Biochemist: The target is homoserine dehydrogenase from Chloroflexota, possibly a single domain: MTALAKSKGKSFRHESTVLGGAPVFSVMREAFPLAELESFKGIFNATTNVILSLMENGEKYEDAVKYAQSIGLAETDPTNDVDGWDAAIKVAALVTVLWDTPMTPQQVNPTGIRGITPEMIAKAKAEGKRYKLVCSAEKVGDKVEASVAPQLVDSASPLYGMMNSSTGITFRTDVILDYSIVLSEKPGMKGGPLETAYGLFADFVNVVK

The starting design is a 76-residue minibinder: SIWDLLDEVENLLEENAALAKRKGDRELTREVRIWLRMFRRYRKKVTHSTPEMEYYLREMIKFLRIARAQLRRALQ

Predicted starting complex, target first:
Amino acid sequence: MTALAKSKGKSFRHESTVLGGAPVFSVMREAFPLAELESFKGIFNATTNVILSLMENGEKYEDAVKYAQSIGLAETDPTNDVDGWDAAIKVAALVTVLWDTPMTPQQVNPTGIRGITPEMIAKAKAEGKRYKLVCSAEKVGDKVEASVAPQLVDSASPLYGMMNSSTGITFRTDVILDYSIVLSEKPGMKGGPLETAYGLFADFVNVVK
Amino acid sequence: SIWDLLDEVENLLEENAALAKRKGDRELTREVRIWLRMFRRYRKKVTHSTPEMEYYLREMIKFLRIARAQLRRALQ
């Protein structure tokens, strides 16, 4: 399968799954056709971002998980989200497509959020920082190094303001511009989770046809 | 089953439309109801399941539940 044919069909659908319908792959291909991707960094799992945001507001980990379960966002066994496997699948898919380099979630080897305590959150807040489940990959020579792990971010990071169900990605290329795509949560429903779900519906329709 | 997922999406759309109406947001109510009608039409075209279809439906359910929670909080 040629890279173009693979990118056109499978990659676009994977991009929608990664960022809820955002055209991540198309933006990189068409806006910067001469750019070489050096790295990406982002928040790819809405469930863990909601949990961390609740903990930022003073909730204990177990209470934040129970809230996510009470609204049906997390199941009784939340392993795929809170241990970072959903995020690792998304990182692996992006690496495979963006660098045409096979990668499995096991090779990403994620660290989840279970070890983040209220004391860690309070200390981070006192330093003007936030814990995020950061998804990243970097081209290093002929190899790609990928990571999913909790990281402290400060207000200079584009990830700092991605709260609640917001997700996003920032790209670094060999040209002078870093490029970011953010799917923001918005009170009052338009522009937030409903818009994200509508994008996923559009992708579903295309698969049904 | 994919039929259970389709039912859950439809139920969540109905709930979000009802909550938007209770909030008095006429534009959102109209938009979600149009979406619900489109969803009902497209679900009739489903004759089988694929992992890709089920994945999109599960992701839709996650975000529709977040939206429902936000609307419920706004009404409290």

How does it sit?

Structural biologist: It is helical, with no reliable placement on the target. Every structure and binding outcome here is computed rather than measured. Each candidate is compared with the parent, the best design so far.

Biochemist: Does Asp25Ala/Arg65Tyr/Ala67Phe leave binding unchanged?

Structural biologist: No, predicted binding goes down. The binder loses charges in a loop and helix 3 and gains aromatic bulk, but without a trustworthy pose, contacts cannot explain the drop.

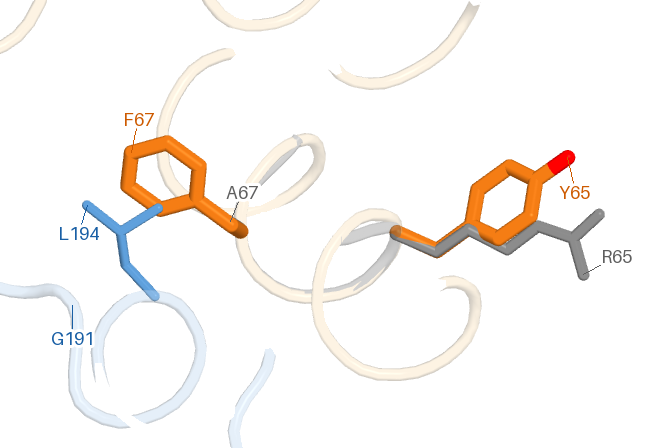
Binder mutations Arg65Tyr and Ala67Phe with target Gly191 and Leu194; old side chains are gray, new ones orange and target residues blue. Dashes in these pictures mark polar contacts in a single prediction; only those that persist from model to model count as bonds in the text.

Biochemist: Does Asp25Glu/Glu31Gln/Leu64Ala make a better binder?

Structural biologist: No, a worse one in the prediction. The loop acid lengthens, helix 2 loses a charge and helix 3 loses hydrophobic bulk. Placement stays uncertain.

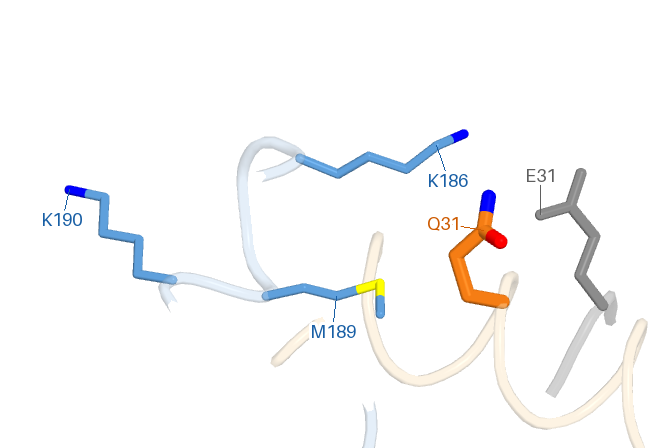
Binder mutation Glu31Gln with target Lys186, Met189 and Lys190.

Biochemist: Does Tyr42Val/Met53Pro/Phe63Tyr compromise binding?

Structural biologist: No, it is predicted to roughly match the parent. Proline can disrupt helix 3, but neither design docks convincingly, so the tie says little about tolerance.

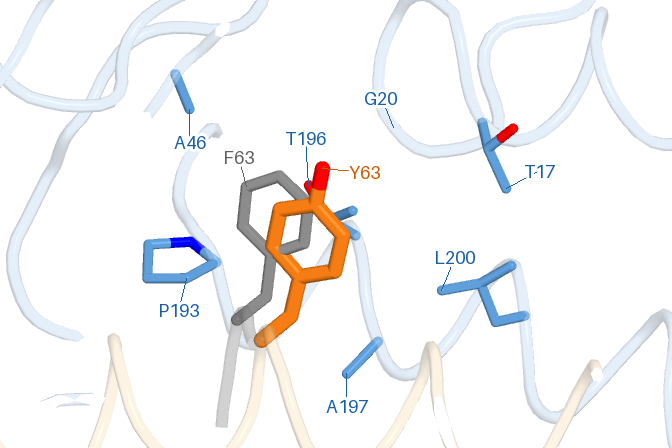
Binder mutation Phe63Tyr with target Pro193, Thr196, Ala197 and Leu200.

Biochemist: Can Leu71Ala out-bind the parent?

Structural biologist: No, the prediction is about a tie. Trimming this side chain late in helix 3 leaves the pose unresolved.

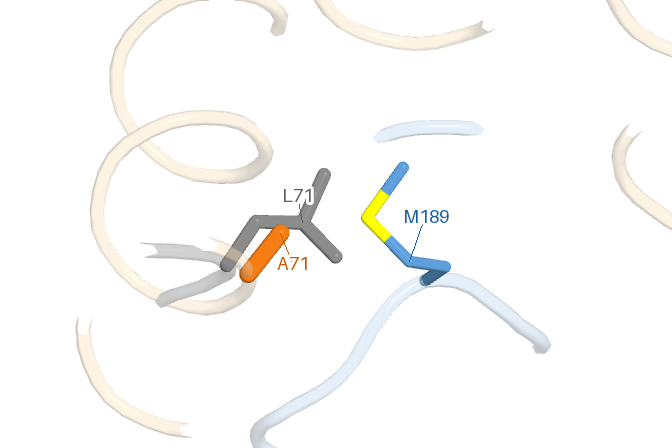
Binder mutation Leu71Ala with target Met189.

Biochemist: Is Asp25Glu/Phe39Leu/Leu57Lys a gain, a loss or neutral?

Structural biologist: A predicted loss. Helix 2 gives up a ring and helix 3 trades a hydrophobic residue for a charge, with no dependable contacts to show which matters.

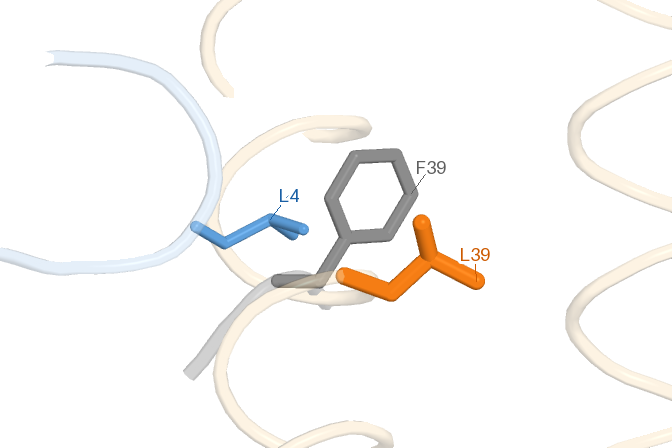
Binder mutation Phe39Leu with target Leu4.

Biochemist: Is binding unchanged with Ala67Leu?

Structural biologist: No, computed binding falls. This isolated change suggests that bulk is unwelcome at this helix 3 position, although the pose remains uncertain.

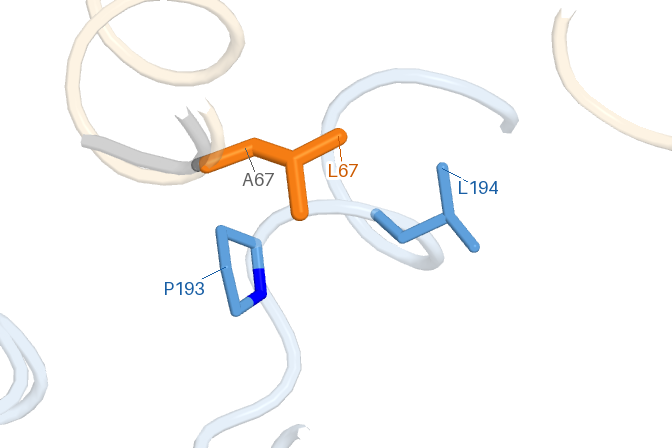
Binder mutation Ala67Leu with target Pro193 and Leu194.

Biochemist: Does Tyr56His improve the binder?

Structural biologist: No, it is predicted to be worse. Helix 3 gets a smaller, more polar ring, with no credible interface to explain the result.

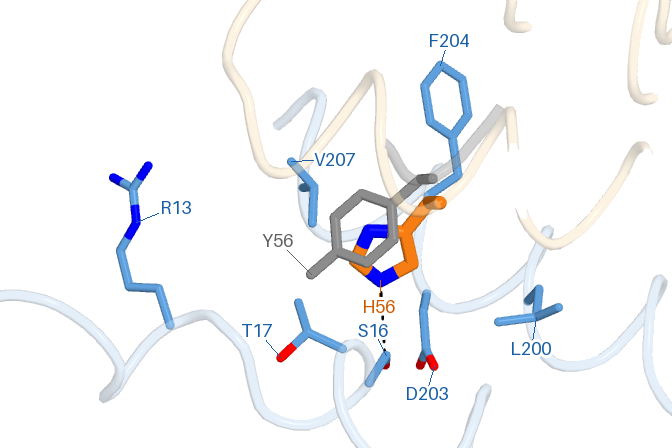
Binder mutation Tyr56His with target Leu200, Asp203, Phe204 and Val207.

Biochemist: Is binding compromised by Glu31Tyr/Lys45Met/Met60Tyr?

Structural biologist: Yes, according to the prediction. Removing charges from helix 2 and adding rings to helices 2 and 3 settles no pose. The starting design remains the parent.

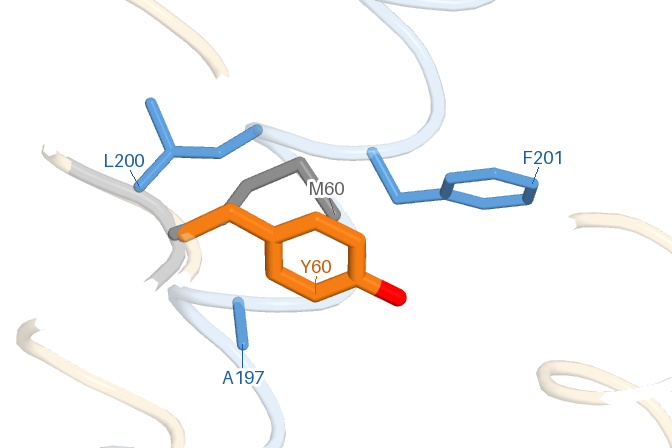
Binder mutation Met60Tyr with target Ala197, Leu200 and Phe201.

Biochemist: Can Trp35Phe/Glu59Phe/Phe63Tyr beat the parent?

Structural biologist: Yes, it is predicted to, and it becomes the parent. A defined pose appears. Binder Phe35, on helix 2, rests against target Ala197, Tyr198 and Phe201. On helix 3, Phe59 meets target Asp86, Ile89, Lys90 and Leu200, while Tyr63 covers target Met189, Pro193, Thr196, Ala197 and Leu200.

Rings suit this largely nonpolar helical surface, and removing Glu59 may avoid repulsion from target Asp86. No mutation earns sole credit, and Phe63Tyr gave no such pose in its earlier combination.

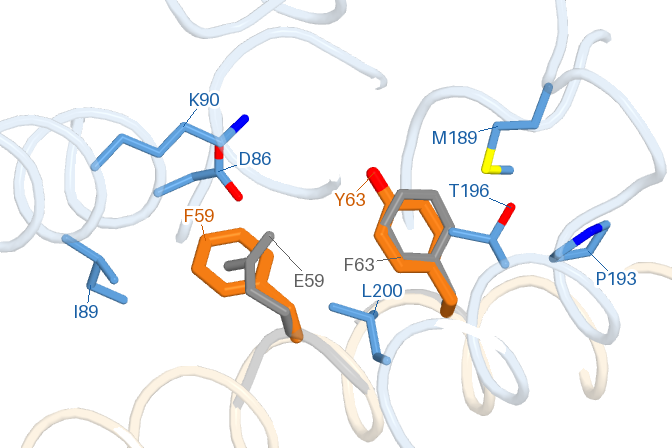
Binder mutations Glu59Phe and Phe63Tyr with target Asp86, Ile89, Lys90, Pro193 and Leu200.

Biochemist: How would you label Phe39Pro/Arg58Lys/Ala67Gly: gain, loss or neutral?

Structural biologist: A large predicted loss, with no reliable pose left. In the parent, Phe39 lies against target Phe201, Arg58 grazes target Ile89, and Ala67 fits against target Pro193 and Leu194. Proline and glycine remove packing surface and may destabilize both binding helices.

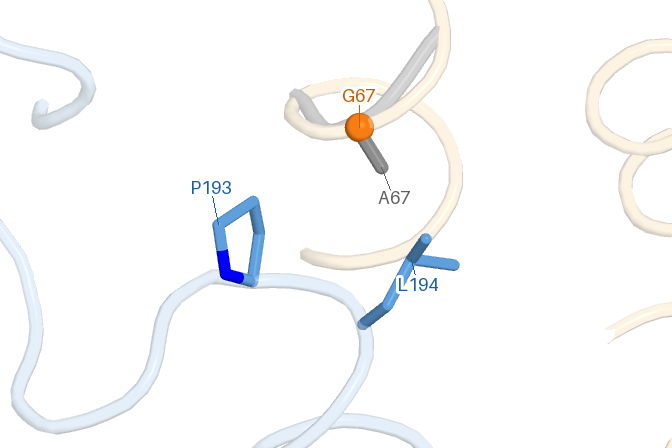
Binder mutation Ala67Gly with target Pro193 and Leu194.

Biochemist: Does Tyr55Lys/Tyr56Trp/Lys62His leave binding as it is?

Structural biologist: No, predicted binding drops sharply and placement becomes uncertain. The parent's Tyr55 contacts target Ile89, Lys90 and Ala93, its Tyr56 contacts target Asp203, Phe204 and Val207, and its Lys62 forms salt bridges with target Asp81 and Asp86. Lysine at 55 could repel target Lys90, and tryptophan could be too bulky.

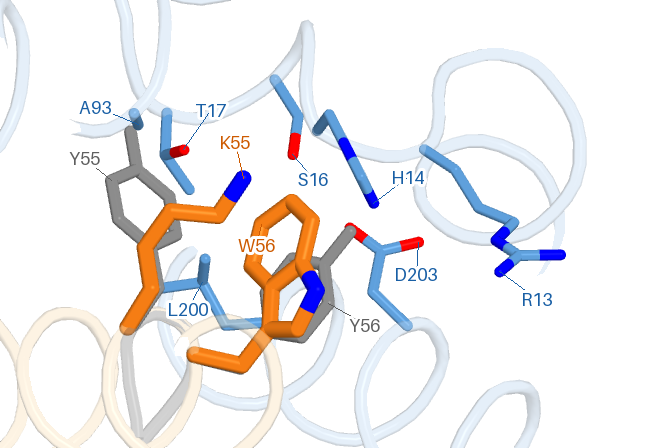
Binder mutations Tyr55Lys and Tyr56Trp with target Ala93, Leu200 and Asp203.

Biochemist: Does Met38Gln/Tyr56Leu/Lys62Ile give a better binder?

Structural biologist: Yes, a far better one in the prediction, and it is the new parent. On helix 2, Gln38 keeps methionine's contact with target Phe201 and adds packing and a hydrogen bond to target Tyr198. Leu56 retains target Asp203 and Phe204 but releases Val207. Ile62 trades the salt bridges for nonpolar contact with target Ile89, so those bridges appear dispensable.

The pose also shifts. Binder Glu31 and Phe35 reach target Phe12, and Tyr55 reaches target Thr96, while some contacts lapse, including Phe59's with target Asp86. The benefit may lie in the overall fit.

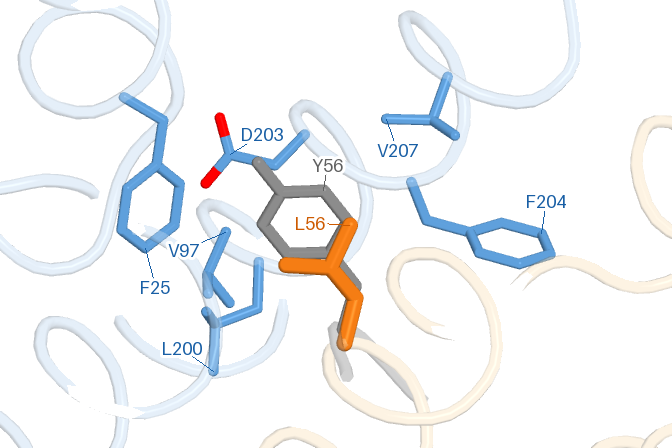
Binder mutation Tyr56Leu with target Leu200, Asp203, Phe204 and Val207.

Biochemist: Does Leu56Met/Leu57Tyr/Tyr63Phe compromise binding?

Structural biologist: Yes, severely in the prediction, and the pose is no longer dependable. Both parent leucines lean on target Phe204, and Tyr63 now hydrogen-bonds to the side chain and backbone of target Asp86. Phenylalanine lacks the necessary hydroxyl, a plausible cause, though either leucine replacement could contribute.

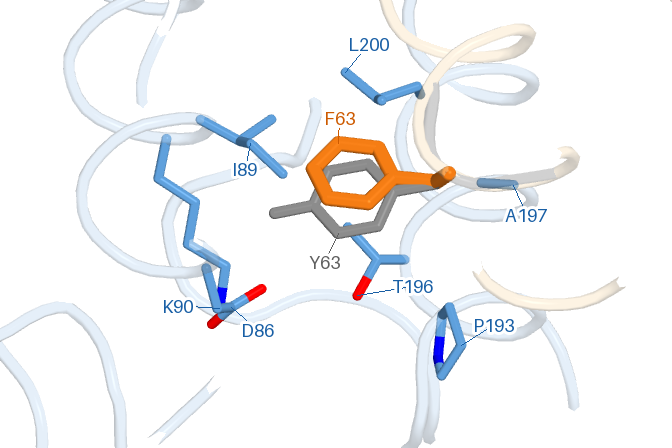
Binder mutation Tyr63Phe with target Asp86, Ile89, Pro193 and Leu200.

Biochemist: Can Phe35Tyr/Glu52Leu/Ala67Pro outdo the parent?

Structural biologist: No, it is predicted to fall far short, without a settled pose. The parent's Phe35 nestles among target Phe12, Ala197, Tyr198 and Phe201, where a hydroxyl may fit poorly. Its Glu52 touches target Val97 and Val207, and proline at 67 could kink helix 3 beside target Pro193.

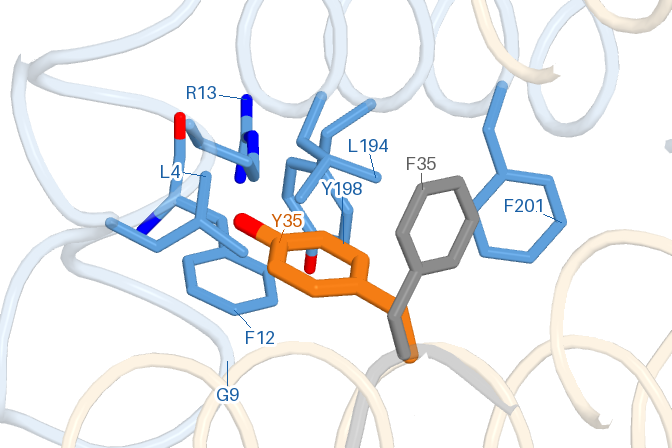
Binder mutation Phe35Tyr with target Phe12, Leu194, Tyr198 and Phe201.

Biochemist: Gain, loss or neutral for Glu52Met?

Structural biologist: A large predicted loss. Methionine on helix 3 keeps target Val207 but loses Val97. Binder Val32 gains target Leu194, but Phe35, Tyr55 and Phe59 lose target Phe12, Pro102 and Ala92 respectively. Glutamate may help seat the whole binder, even though it lies against valines.

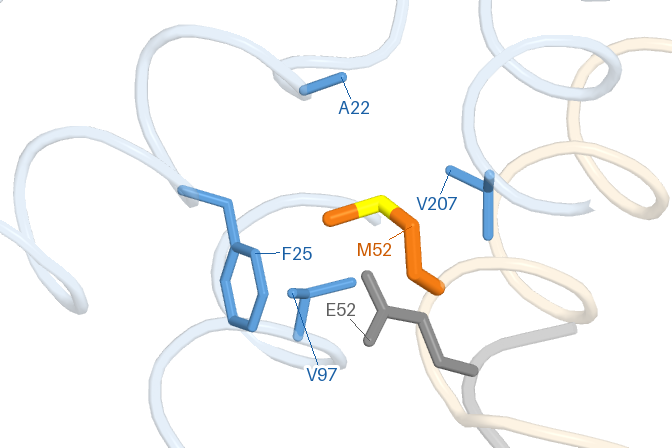
Binder mutation Glu52Met with target Phe25, Val97 and Val207.

Biochemist: Does binding stay the same with Leu28Tyr/Val32Ser/Phe59Met?

Structural biologist: No, computed binding falls steeply. On helix 2, Tyr28 presses more closely on target Leu194, which Ser32, like valine, only brushes. Met59 keeps target Leu200 but exchanges Ile89, Ala92, Ala93 and Thr96 for Leu19 and Lys90. The binder shifts, losing Gln38's hydrogen bond and the Glu31 and Phe35 contacts with target Phe12. The rigid ring at 59 may have held it in register.

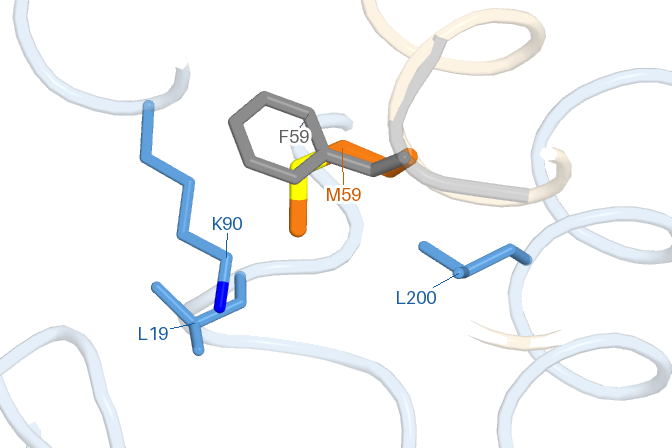
Binder mutation Phe59Met with target Leu19, Lys90 and Leu200.

Biochemist: Does Val46Phe make it a better binder?

Structural biologist: Yes, the prediction improves, and the mutation is carried forward. In the loop before helix 3, valine contacts target Phe204 and Val208, whereas phenylalanine only skims Val208. Binder Met53 gains contact with target Val208, so the effect may be indirect; the ring's own contacts do not explain it.

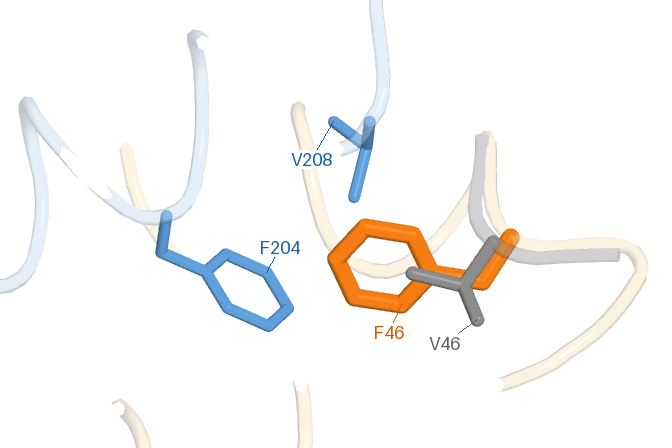
Binder mutation Val46Phe with target Phe204 and Val208.

Biochemist: Does Val32Phe/Leu56Trp/Tyr63Asn weaken binding?

Structural biologist: Yes, greatly in the prediction, leaving no reliable pose. The parent's Val32 just brushes target Phe12 and Leu194, and Leu56 fits against target Asp203 and Phe204, so large rings may crowd these spots. Asparagine probably cannot reproduce Tyr63's broad packing while reaching target Asp86.

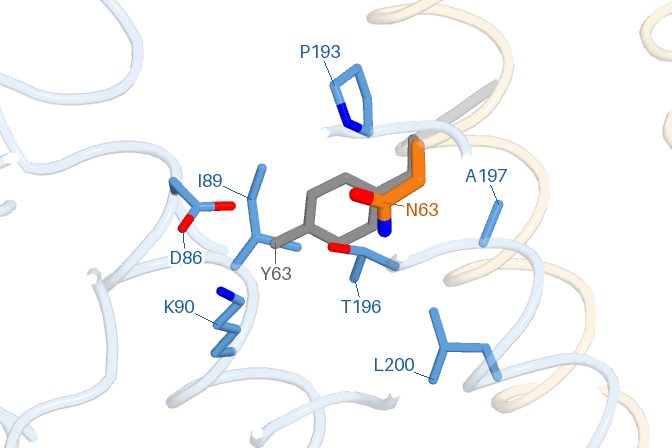
Binder mutation Tyr63Asn with target Asp86, Ile89, Pro193 and Leu200.

Biochemist: Which design comes out best overall?

Structural biologist: The one carrying Trp35Phe/Met38Gln/Val46Phe/Tyr56Leu/Glu59Phe/Lys62Ile/Phe63Tyr: SIWDLLDEVENLLEENAALAKRKGDRELTREVRIFLRQFRRYRKKFTHSTPEMEYLLRFMIIYLRIARAQLRRALQ

It is predicted to bind far better than the start, with a confidently modelled interface formed mainly by helices 2 and 3.

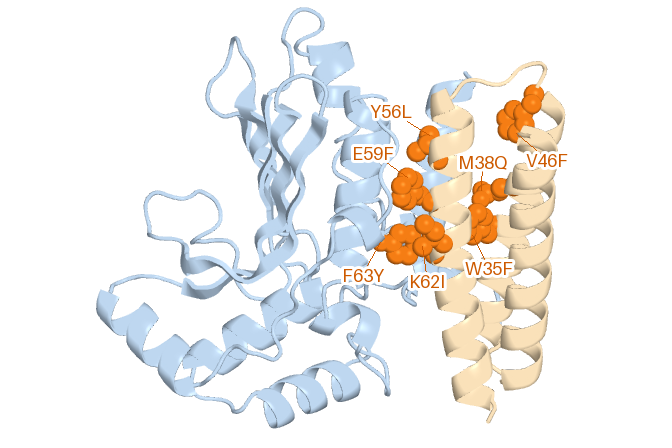
The final complex, with the target pale blue, the binder pale orange and side chains differing from the start as orange spheres.

Biochemist: What does this target want from a binder?

Structural biologist: The predictions favor a fitted hydrophobic face. Binder Phe35, Phe39 and Tyr42 gather around target Phe201, while Met53, Leu56 and Leu57 cover target Phe204. Binder Phe59 and Ile62 meet target Ile89, and small Ala67 sits against target Pro193 and Leu194. Phenylalanine is favored at loop position 46.

Polar partners complete the fit: binder Tyr63 hydrogen-bonds to target Asp86, Gln38 to target Tyr198 and Tyr55 to target Asp100. Binder Glu31 and Glu52 form salt bridges with target Arg13 and Arg29 respectively.

The predictions argue against methionine at 52 and, from the starting design, leucine at 67 and histidine at 56. More tentatively, since these came in combinations, they disfavor tryptophan at 56, replacing Phe59 or Tyr63, and helix breakers at 39 or 67.